The target was Secreted in xylem 5, a protein from fungi of the Hypocreomycetidae, represented by a sequence that may be a single domain. Its binding site combined helical, strand and loop segments, and the binder was a nanobody of 114 residues. All structures and binding effects described here came from computation, not experiment.

Target sequence: MRFQIAVAAVALISGAVADSHDYCACQQWSNGPVDHAATAKVAAKPCYGYVWGPSEHLASSKTDWFAHSPGPRKDGQYLQNMIKKWKIDGNDFNRRCRDAGAKDSTCFSCSNLQVNGDGKVQCNRG

Starting nanobody: DVQLQESGGGLVQAGGSLRLSCAASGSTISSYLAGWWRQAPGKEREFVARIDPEGDTELADSVKGRFTISIDSAENTLALQMNRLKPEDTAVYYCFAAAAVLYWGQGTQVTVSS

Modelled complex:
Amino acid sequence: MRFQIAVAAVALISGAVADSHDYCACQQWSNGPVDHAATAKVAAKPCYGYVWGPSEHLASSKTDWFAHSPGPRKDGQYLQNMIKKWKIDGNDFNRRCRDAGAKDSTCFSCSNLQVNGDGKVQCNRG
Amino acid sequence: DVQLQESGGGLVQAGGSLRLSCAASGSTISSYLAGWWRQAPGKEREFVARIDPEGDTELADSVKGRFTISIDSAENTLALQMNRLKPEDTAVYYCFAAAAVLYWGQGTQVTVSS
Repeated sequence: MRFQIAVAAVALISGAVADSHDYCACQQWSNGPVDHAATAKVAAKPCYGYVWGPSEHLASSKTDWFAHSPGPRKDGQYLQNMIKKWKIDGNDFNRRCRDAGAKDSTCFSCSNLQVNGDGKVQCNRG
Repeated sequence: DVQLQESGGGLVQAGGSLRLSCAASGSTISSYLAGWWRQAPGKEREFVARIDPEGDTELADSVKGRFTISIDSAENTLALQMNRLKPEDTAVYYCFAAAAVLYWGQGTQVTVSS
């Protein structure tokens, strides 16, 4: 699978809303808890190009985010684009979550984070 | 888990060629989104090339037409063929493999003299 940003030629919609985020996870229902099983199924598709985040702080796949403002609204493990600056398209991610059996998805961005000694992550600035 | 070890770096004159290899152990490299990044002194890490399990490839614009990425399934190795090398290709090259978790090798130095 070739990764390409859909160029749908500027003609697609010149005012199209960018729905790009640093981190996303699938949800069990709208405004519900993270659906880790569905999120893991999405992660397992290598051609999607997702990895558990924040990837620069991981030797493993187990980094839990705390729900916080700024940051994620739900505790859990979140995916990022393996090429960090390419972000995740929220609409594509939602569709992939539904294909994996989830009901919804949730995304957030974070420009400043801290990793605690137990490996859990908190966002300090969105 | 997969472990990655790069080789094939060295010194080459501009216009020359090098072939980098990334040996994978612990898992089959073709099951991953696999590829190469590079980092030149004082610069941020830069994407070079990737290949997915279906064999689809993507290369950075700066290396298109000069670099080719491939997998040797028999040797469980990822390769980067680098032709018509330029001094700006000088960097440490890292292989990576990704499927939910991102694995990196330790890097191999490529130096292109003018």

Numbering runs sequentially along each chain, without an antibody scheme. In the starting model, the binder's Leu33 (CDR1) and Pro53 (CDR2) rested against the target's helical Pro46, while Leu33 and Phe96 (CDR3) met the target's loop residue Met82. Framework residues Trp37 and Phe47 covered the neighbouring Ile83. Ala100 of CDR3 lay against the target's Ala43 and Trp52, forming a backbone hydrogen bond with the latter. Each round mutated the best design so far, termed the incumbent, and was judged against it.

When R50L and E58K were introduced in the first round, predicted binding declined sharply. Both CDR2 residues had grazed the target's Trp86, and Arg50 also reached Met82 and Ile83. The variant could not be placed reliably on the target, and the effects of removing one charge and reversing another could not be separated.

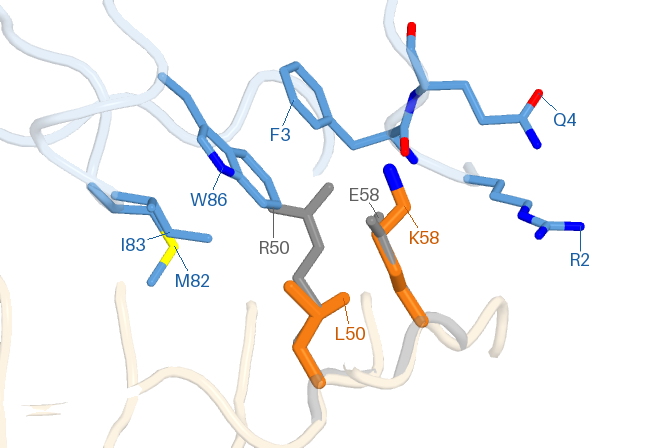
R50L and E58K overlaid on the earlier pose near the target's Met82, Ile83 and Trp86, with old side chains gray, new ones orange and target residues blue. Each close-up shows one of several predicted models, with close polar atoms joined by dashes; the discussion ignores those that don't recur across predictions.

The second round, Y32P with F96L, was a large predicted setback. Tyr32 of CDR1 had only brushed the target's Pro46, whereas Phe96 had pressed against Met82. No dependable binding mode remained, perhaps because proline distorted the loop or leucine covered the methionine less fully.

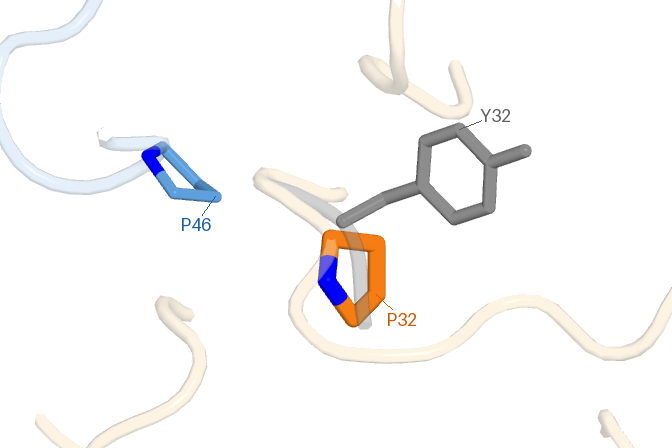
Y32P overlaid on the earlier pose beside the target's Pro46.

With D52I and E58F, modelled binding weakened greatly. These CDR2 acids had lightly touched the target's Cys47 and Trp86, respectively. Hydrophobic replacements might seem suited to such partners, yet no convincing complex formed, and the faint original contacts did not explain why.

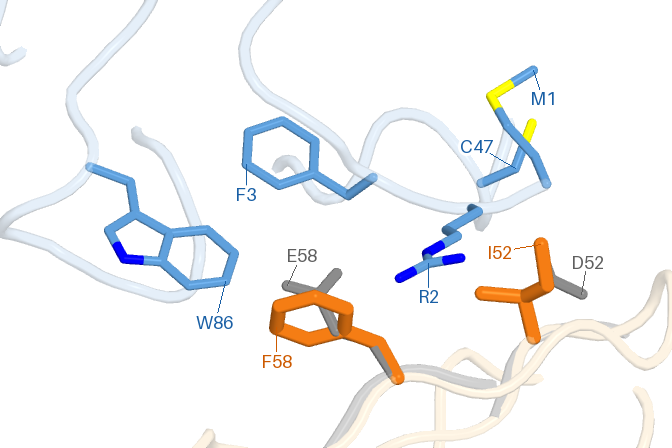
D52I and E58F overlaid on the earlier pose, with the target's Cys47 and Trp86.

When L102I was made in CDR3, predicted binding held steady. Leucine had skimmed the target's Val51, Ser55 and Met82, while isoleucine settled more firmly against Val51 alone. One closer hydrophobic contact may have offset the lost glancing ones, and the starting design remained the incumbent.

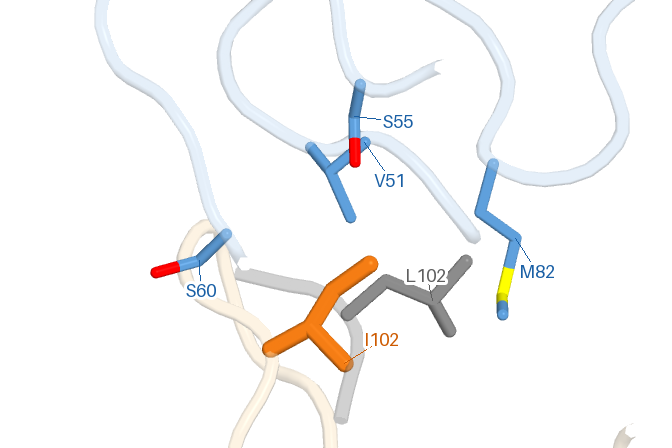
L102I with the target's Val51, Ser55, Ser60 and Met82.

The fifth round, S31N, was a neutral change in the predictions. Both small polar residues made only marginal contact with the target's Pro46, consistent with a peripheral CDR1 position. The binder's Ala98 came to rest on Met82 without evident benefit, and the mutation was not retained.

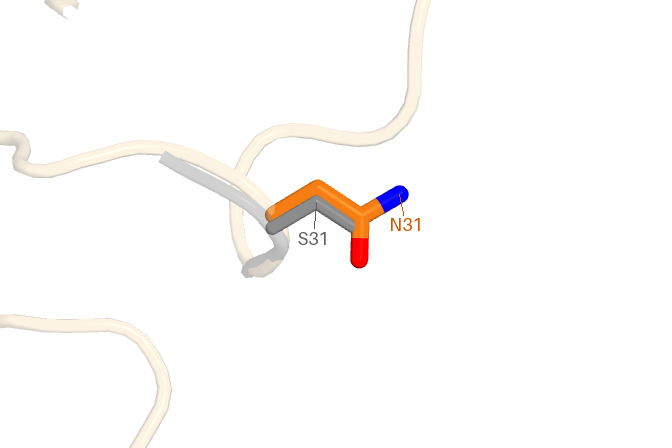
S31N, with no target residue close enough to be drawn.

With V101K, computed binding weakened severely. This CDR3 valine had lain at the edge of the target's strand residues Val51 and Trp52, and the lysine variant had no credible placement. A long, charged side chain was probably hard to accommodate beside that nonpolar surface.

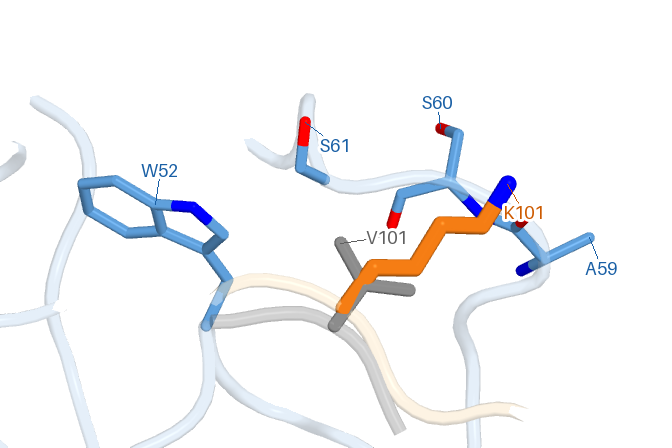
V101K overlaid on the earlier pose near the target's Trp52 and Ser60.

When A99M was introduced, predicted binding improved. The CDR3 alanine had scarcely reached the target's Ala43 and Pro46, whereas methionine lay against Ala44 and Pro46. Its longer, flexible, nonpolar side chain presumably covered helical surface that a methyl group could not. This variant became the incumbent.

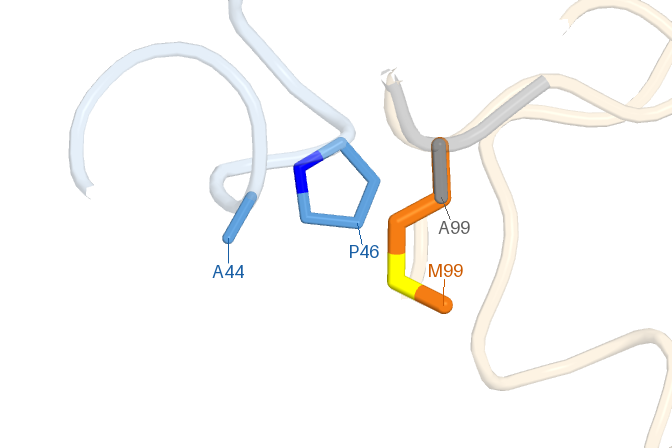
A99M with the target's Ala44 and Pro46.

The eighth round, S31K with A100K, was a major computed setback. Ser31 had remained peripheral to the target's Pro46, but Ala100 now sat against Ala43 and made backbone hydrogen bonds to both Ala43 and Trp52. The variant lacked a reliable pose. Crowding at position 100 was a plausible cause, although neither lysine was tested alone.

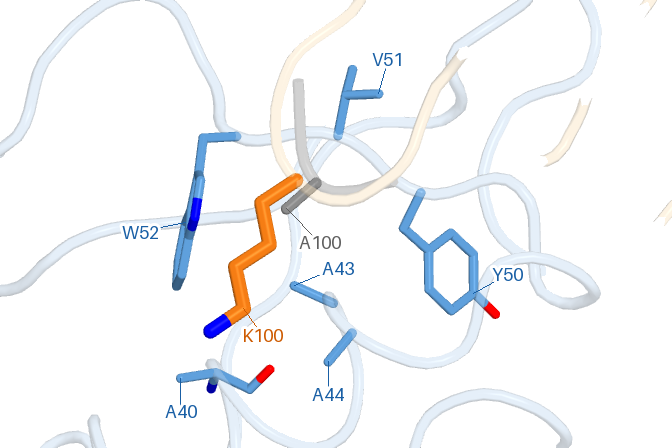
A100K overlaid on the earlier pose among the target's Ala43, Ala44, Val51 and Trp52.

With L102Q, predicted binding fell steeply, and no trustworthy complex was obtained. The binder's leucine had only grazed the target's Val51 and Met82. Since isoleucine had been tolerated and glutamine is of similar size, the likely difficulty was a polar amide in nonpolar surroundings.

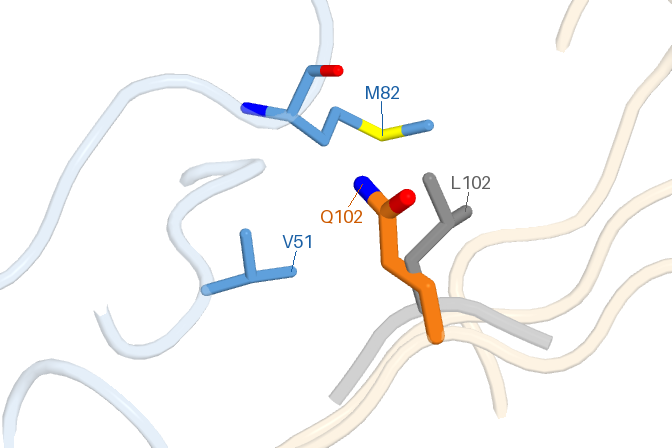
L102Q overlaid on the earlier pose near the target's Val51 and Met82.

When A100I was made, modelled binding declined drastically. Alanine's hydrogen bonds to the target's Ala43 and Trp52 gave way to an undefined pose. Such bonds require the main chains to approach closely, which a bulky, branched side chain may have prevented despite being hydrophobic.

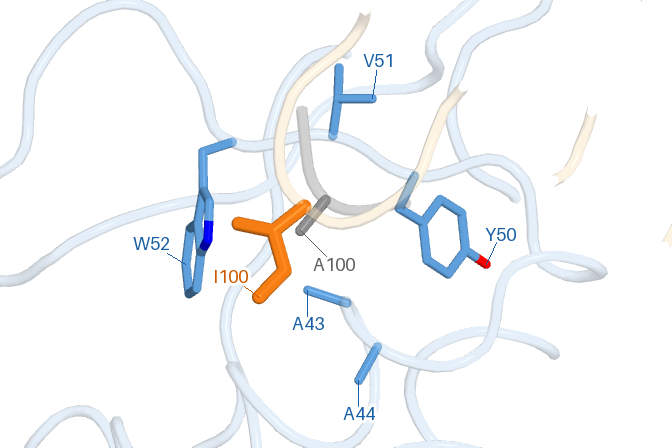
A100I overlaid on the earlier pose among the target's Ala43, Tyr50, Val51 and Trp52.

The eleventh round, E58D with L102I, was a predicted improvement. Glu58 had by then been lying against the target's Trp86, and the shorter aspartate kept its charge but made no persistent target contact. Ile102 again tightened the contact with Val51. L102I had been neutral before Met99 was present and E58D was never tested alone, so neither could be credited individually. Both passed into the new incumbent.

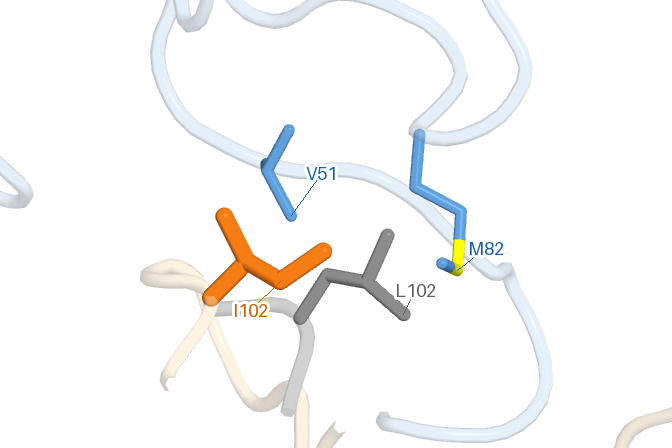
L102I with the target's Val51 and Met82.

With R50Y and M99I, computed binding weakened greatly. The incumbent's Arg50 had leaned on the target's Trp86, and Met99 on Ala44 and Pro46, but the variant could not be positioned with confidence. Both mutations exchanged a long, flexible side chain for a stiffer one, and either may have fitted poorly.

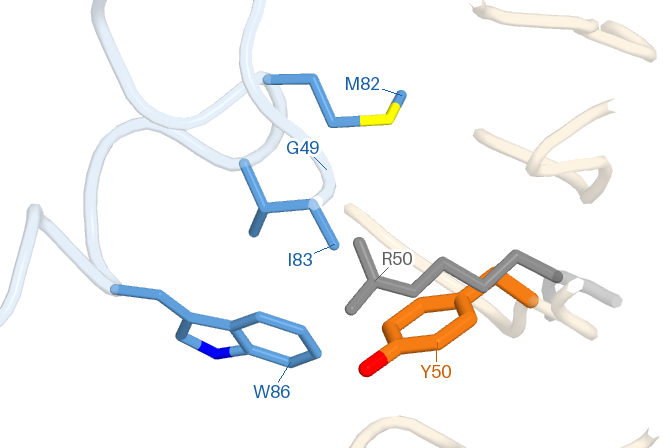
R50Y with the target's Gly49, Met82, Ile83 and Trp86.

When P53I was introduced, predicted binding dropped sharply. The binder's proline had sat against the target's Pro46, and isoleucine left no well-defined complex. As both residues are nonpolar, the compact ring or its restraint of the CDR2 backbone was probably what mattered.

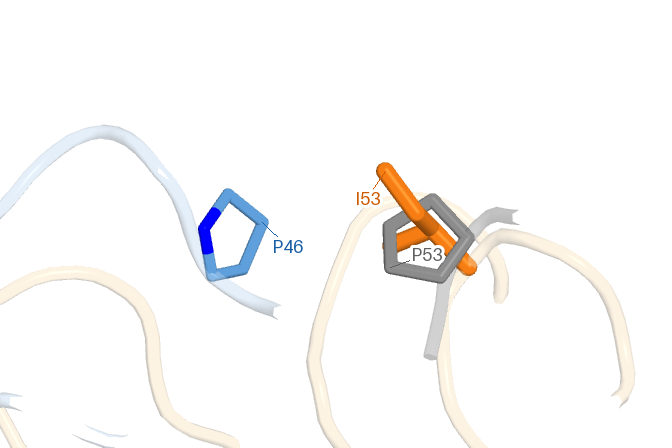
P53I beside the target's Pro46.

The fourteenth round, L33F with I102L, was a large predicted setback, with no dependable pose. Leu33 had bridged the target's Pro46 and Met82, and Ile102 had rested on Val51. Earlier incumbents had carried Leu102, so suspicion fell mainly on the larger ring at position 33, though this pair did not isolate it.

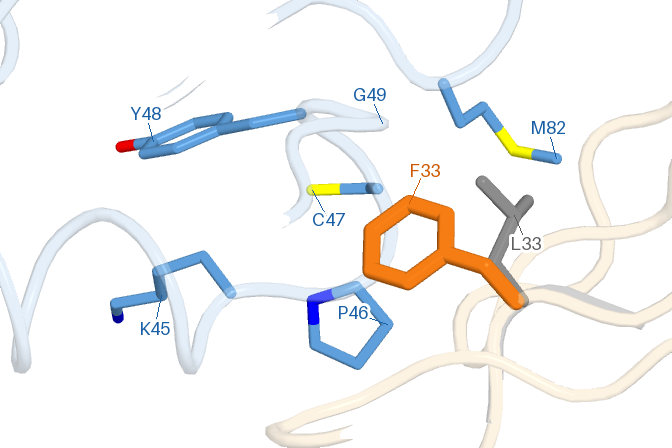
L33F overlaid on the earlier pose near the target's Pro46, Tyr48 and Met82.

With P53S and I102V, modelled binding weakened markedly and the pose became uncertain. Serine removed the ring that had met the target's Pro46, while valine shortened the side chain facing Val51. Lost nonpolar contact at either position, or a looser CDR2, could have been responsible.

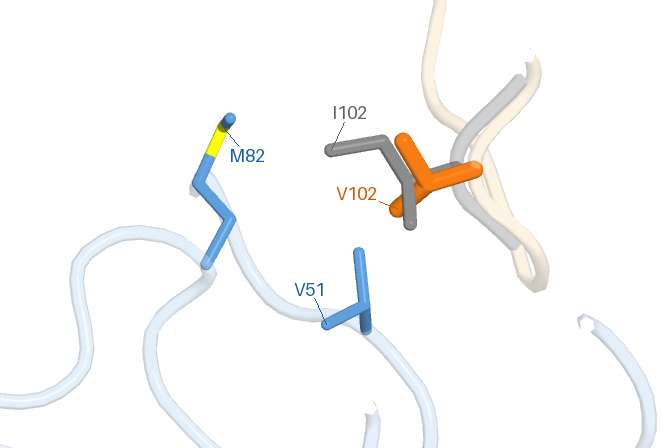
I102V overlaid on the earlier pose near the target's Val51 and Met82.

When S31P and A98V were combined, predicted binding declined steeply. Ser31 had skirted the target's Pro46, and Ala98 of CDR3 had lain just within reach of Pro46, Val51 and Met82. No reliable placement emerged. Valine may have overfilled that space, or proline may have strained CDR1.

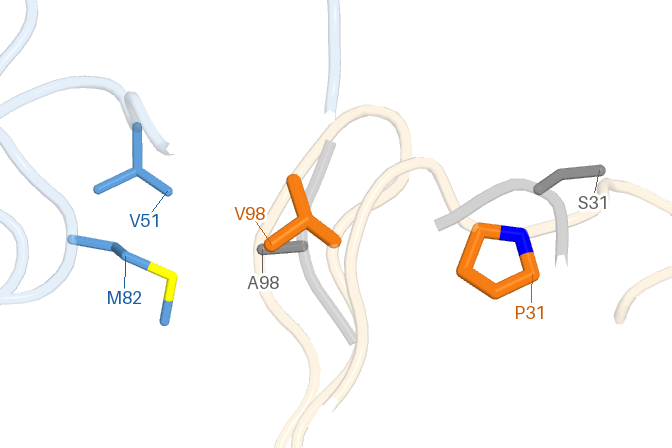
S31P and A98V overlaid on the earlier pose, with the target's Val51 and Met82.

The seventeenth round, A100V, was a severe computed setback. Alanine had held its backbone against the target's Ala43 and Trp52, and even this modest enlargement left no credible complex. Together with the isoleucine and lysine variants, it suggested that the position had little room beyond a methyl group.

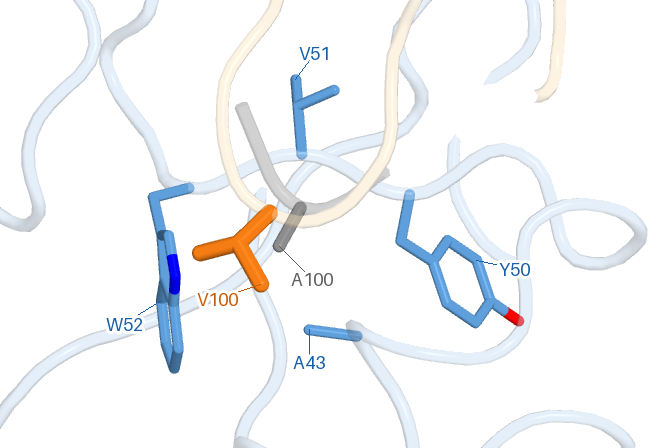
A100V overlaid on the earlier pose among the target's Ala43, Tyr50, Val51 and Trp52.

With L33Y, predicted binding weakened greatly. Leucine had fitted between the target's Pro46 and Met82, whereas the tyrosine variant had no settled pose. This single mutation echoed the phenylalanine result and supported the inference that an aromatic ring was too bulky there.

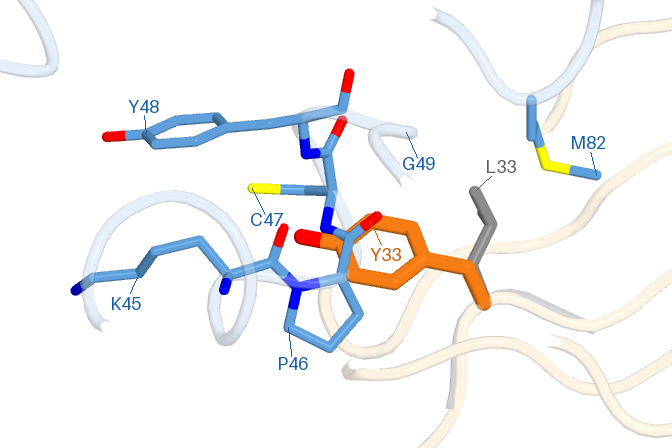
L33Y overlaid on the earlier pose near the target's Pro46, Tyr48 and Met82.

The best design overall was that of the eleventh round, carrying E58D, A99M and L102I. It was predicted to bind far better than the starting nanobody, although its modelled interface was only moderately confident.

Final nanobody: DVQLQESGGGLVQAGGSLRLSCAASGSTISSYLAGWWRQAPGKEREFVARIDPEGDTDLADSVKGRFTISIDSAENTLALQMNRLKPEDTAVYYCFAAMAVIYWGQGTQVTVSS

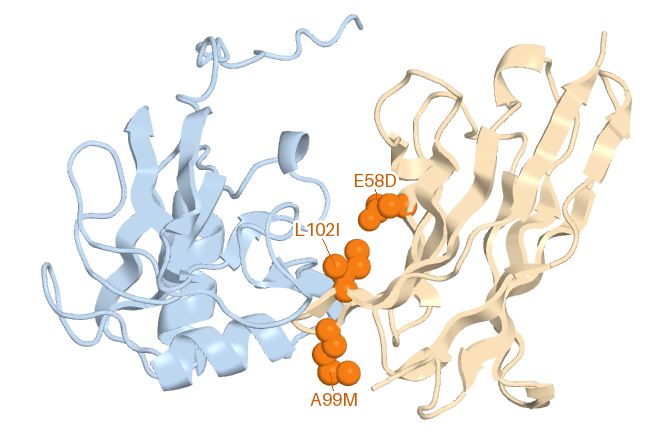
The final complex, with the target pale blue, the binder pale orange and the side chains that differ from the start as orange spheres.

Taken together, the predictions favored a closely fitted, largely nonpolar interface. In CDR3, they favored a flexible methionine at position 99 over the target's Ala44 and Pro46, alanine at 100 with backbone bonds to Ala43 and Trp52, valine at 101 beside Ser60, and a branched hydrophobic residue such as isoleucine at 102 against Val51. The binder's Leu33, Pro53 and Phe96 covered the target's Pro46 and Met82, and framework Trp37 and Phe47 covered Ile83. Binder residues Arg50 and Phe47 met the target's Trp86, and Asp52 met Cys47, while Asp58 needed no steady contact.

The predictions argued against enlarging the binder's Ala100, placing an aromatic ring at 33, replacing Pro53, or introducing lysine at 101 or glutamine at 102. Replacing the charged CDR2 residues with hydrophobic or oppositely charged ones was also disfavored, though only ever in paired mutations. Added hydrophobic bulk appeared useful only where the target left room for it.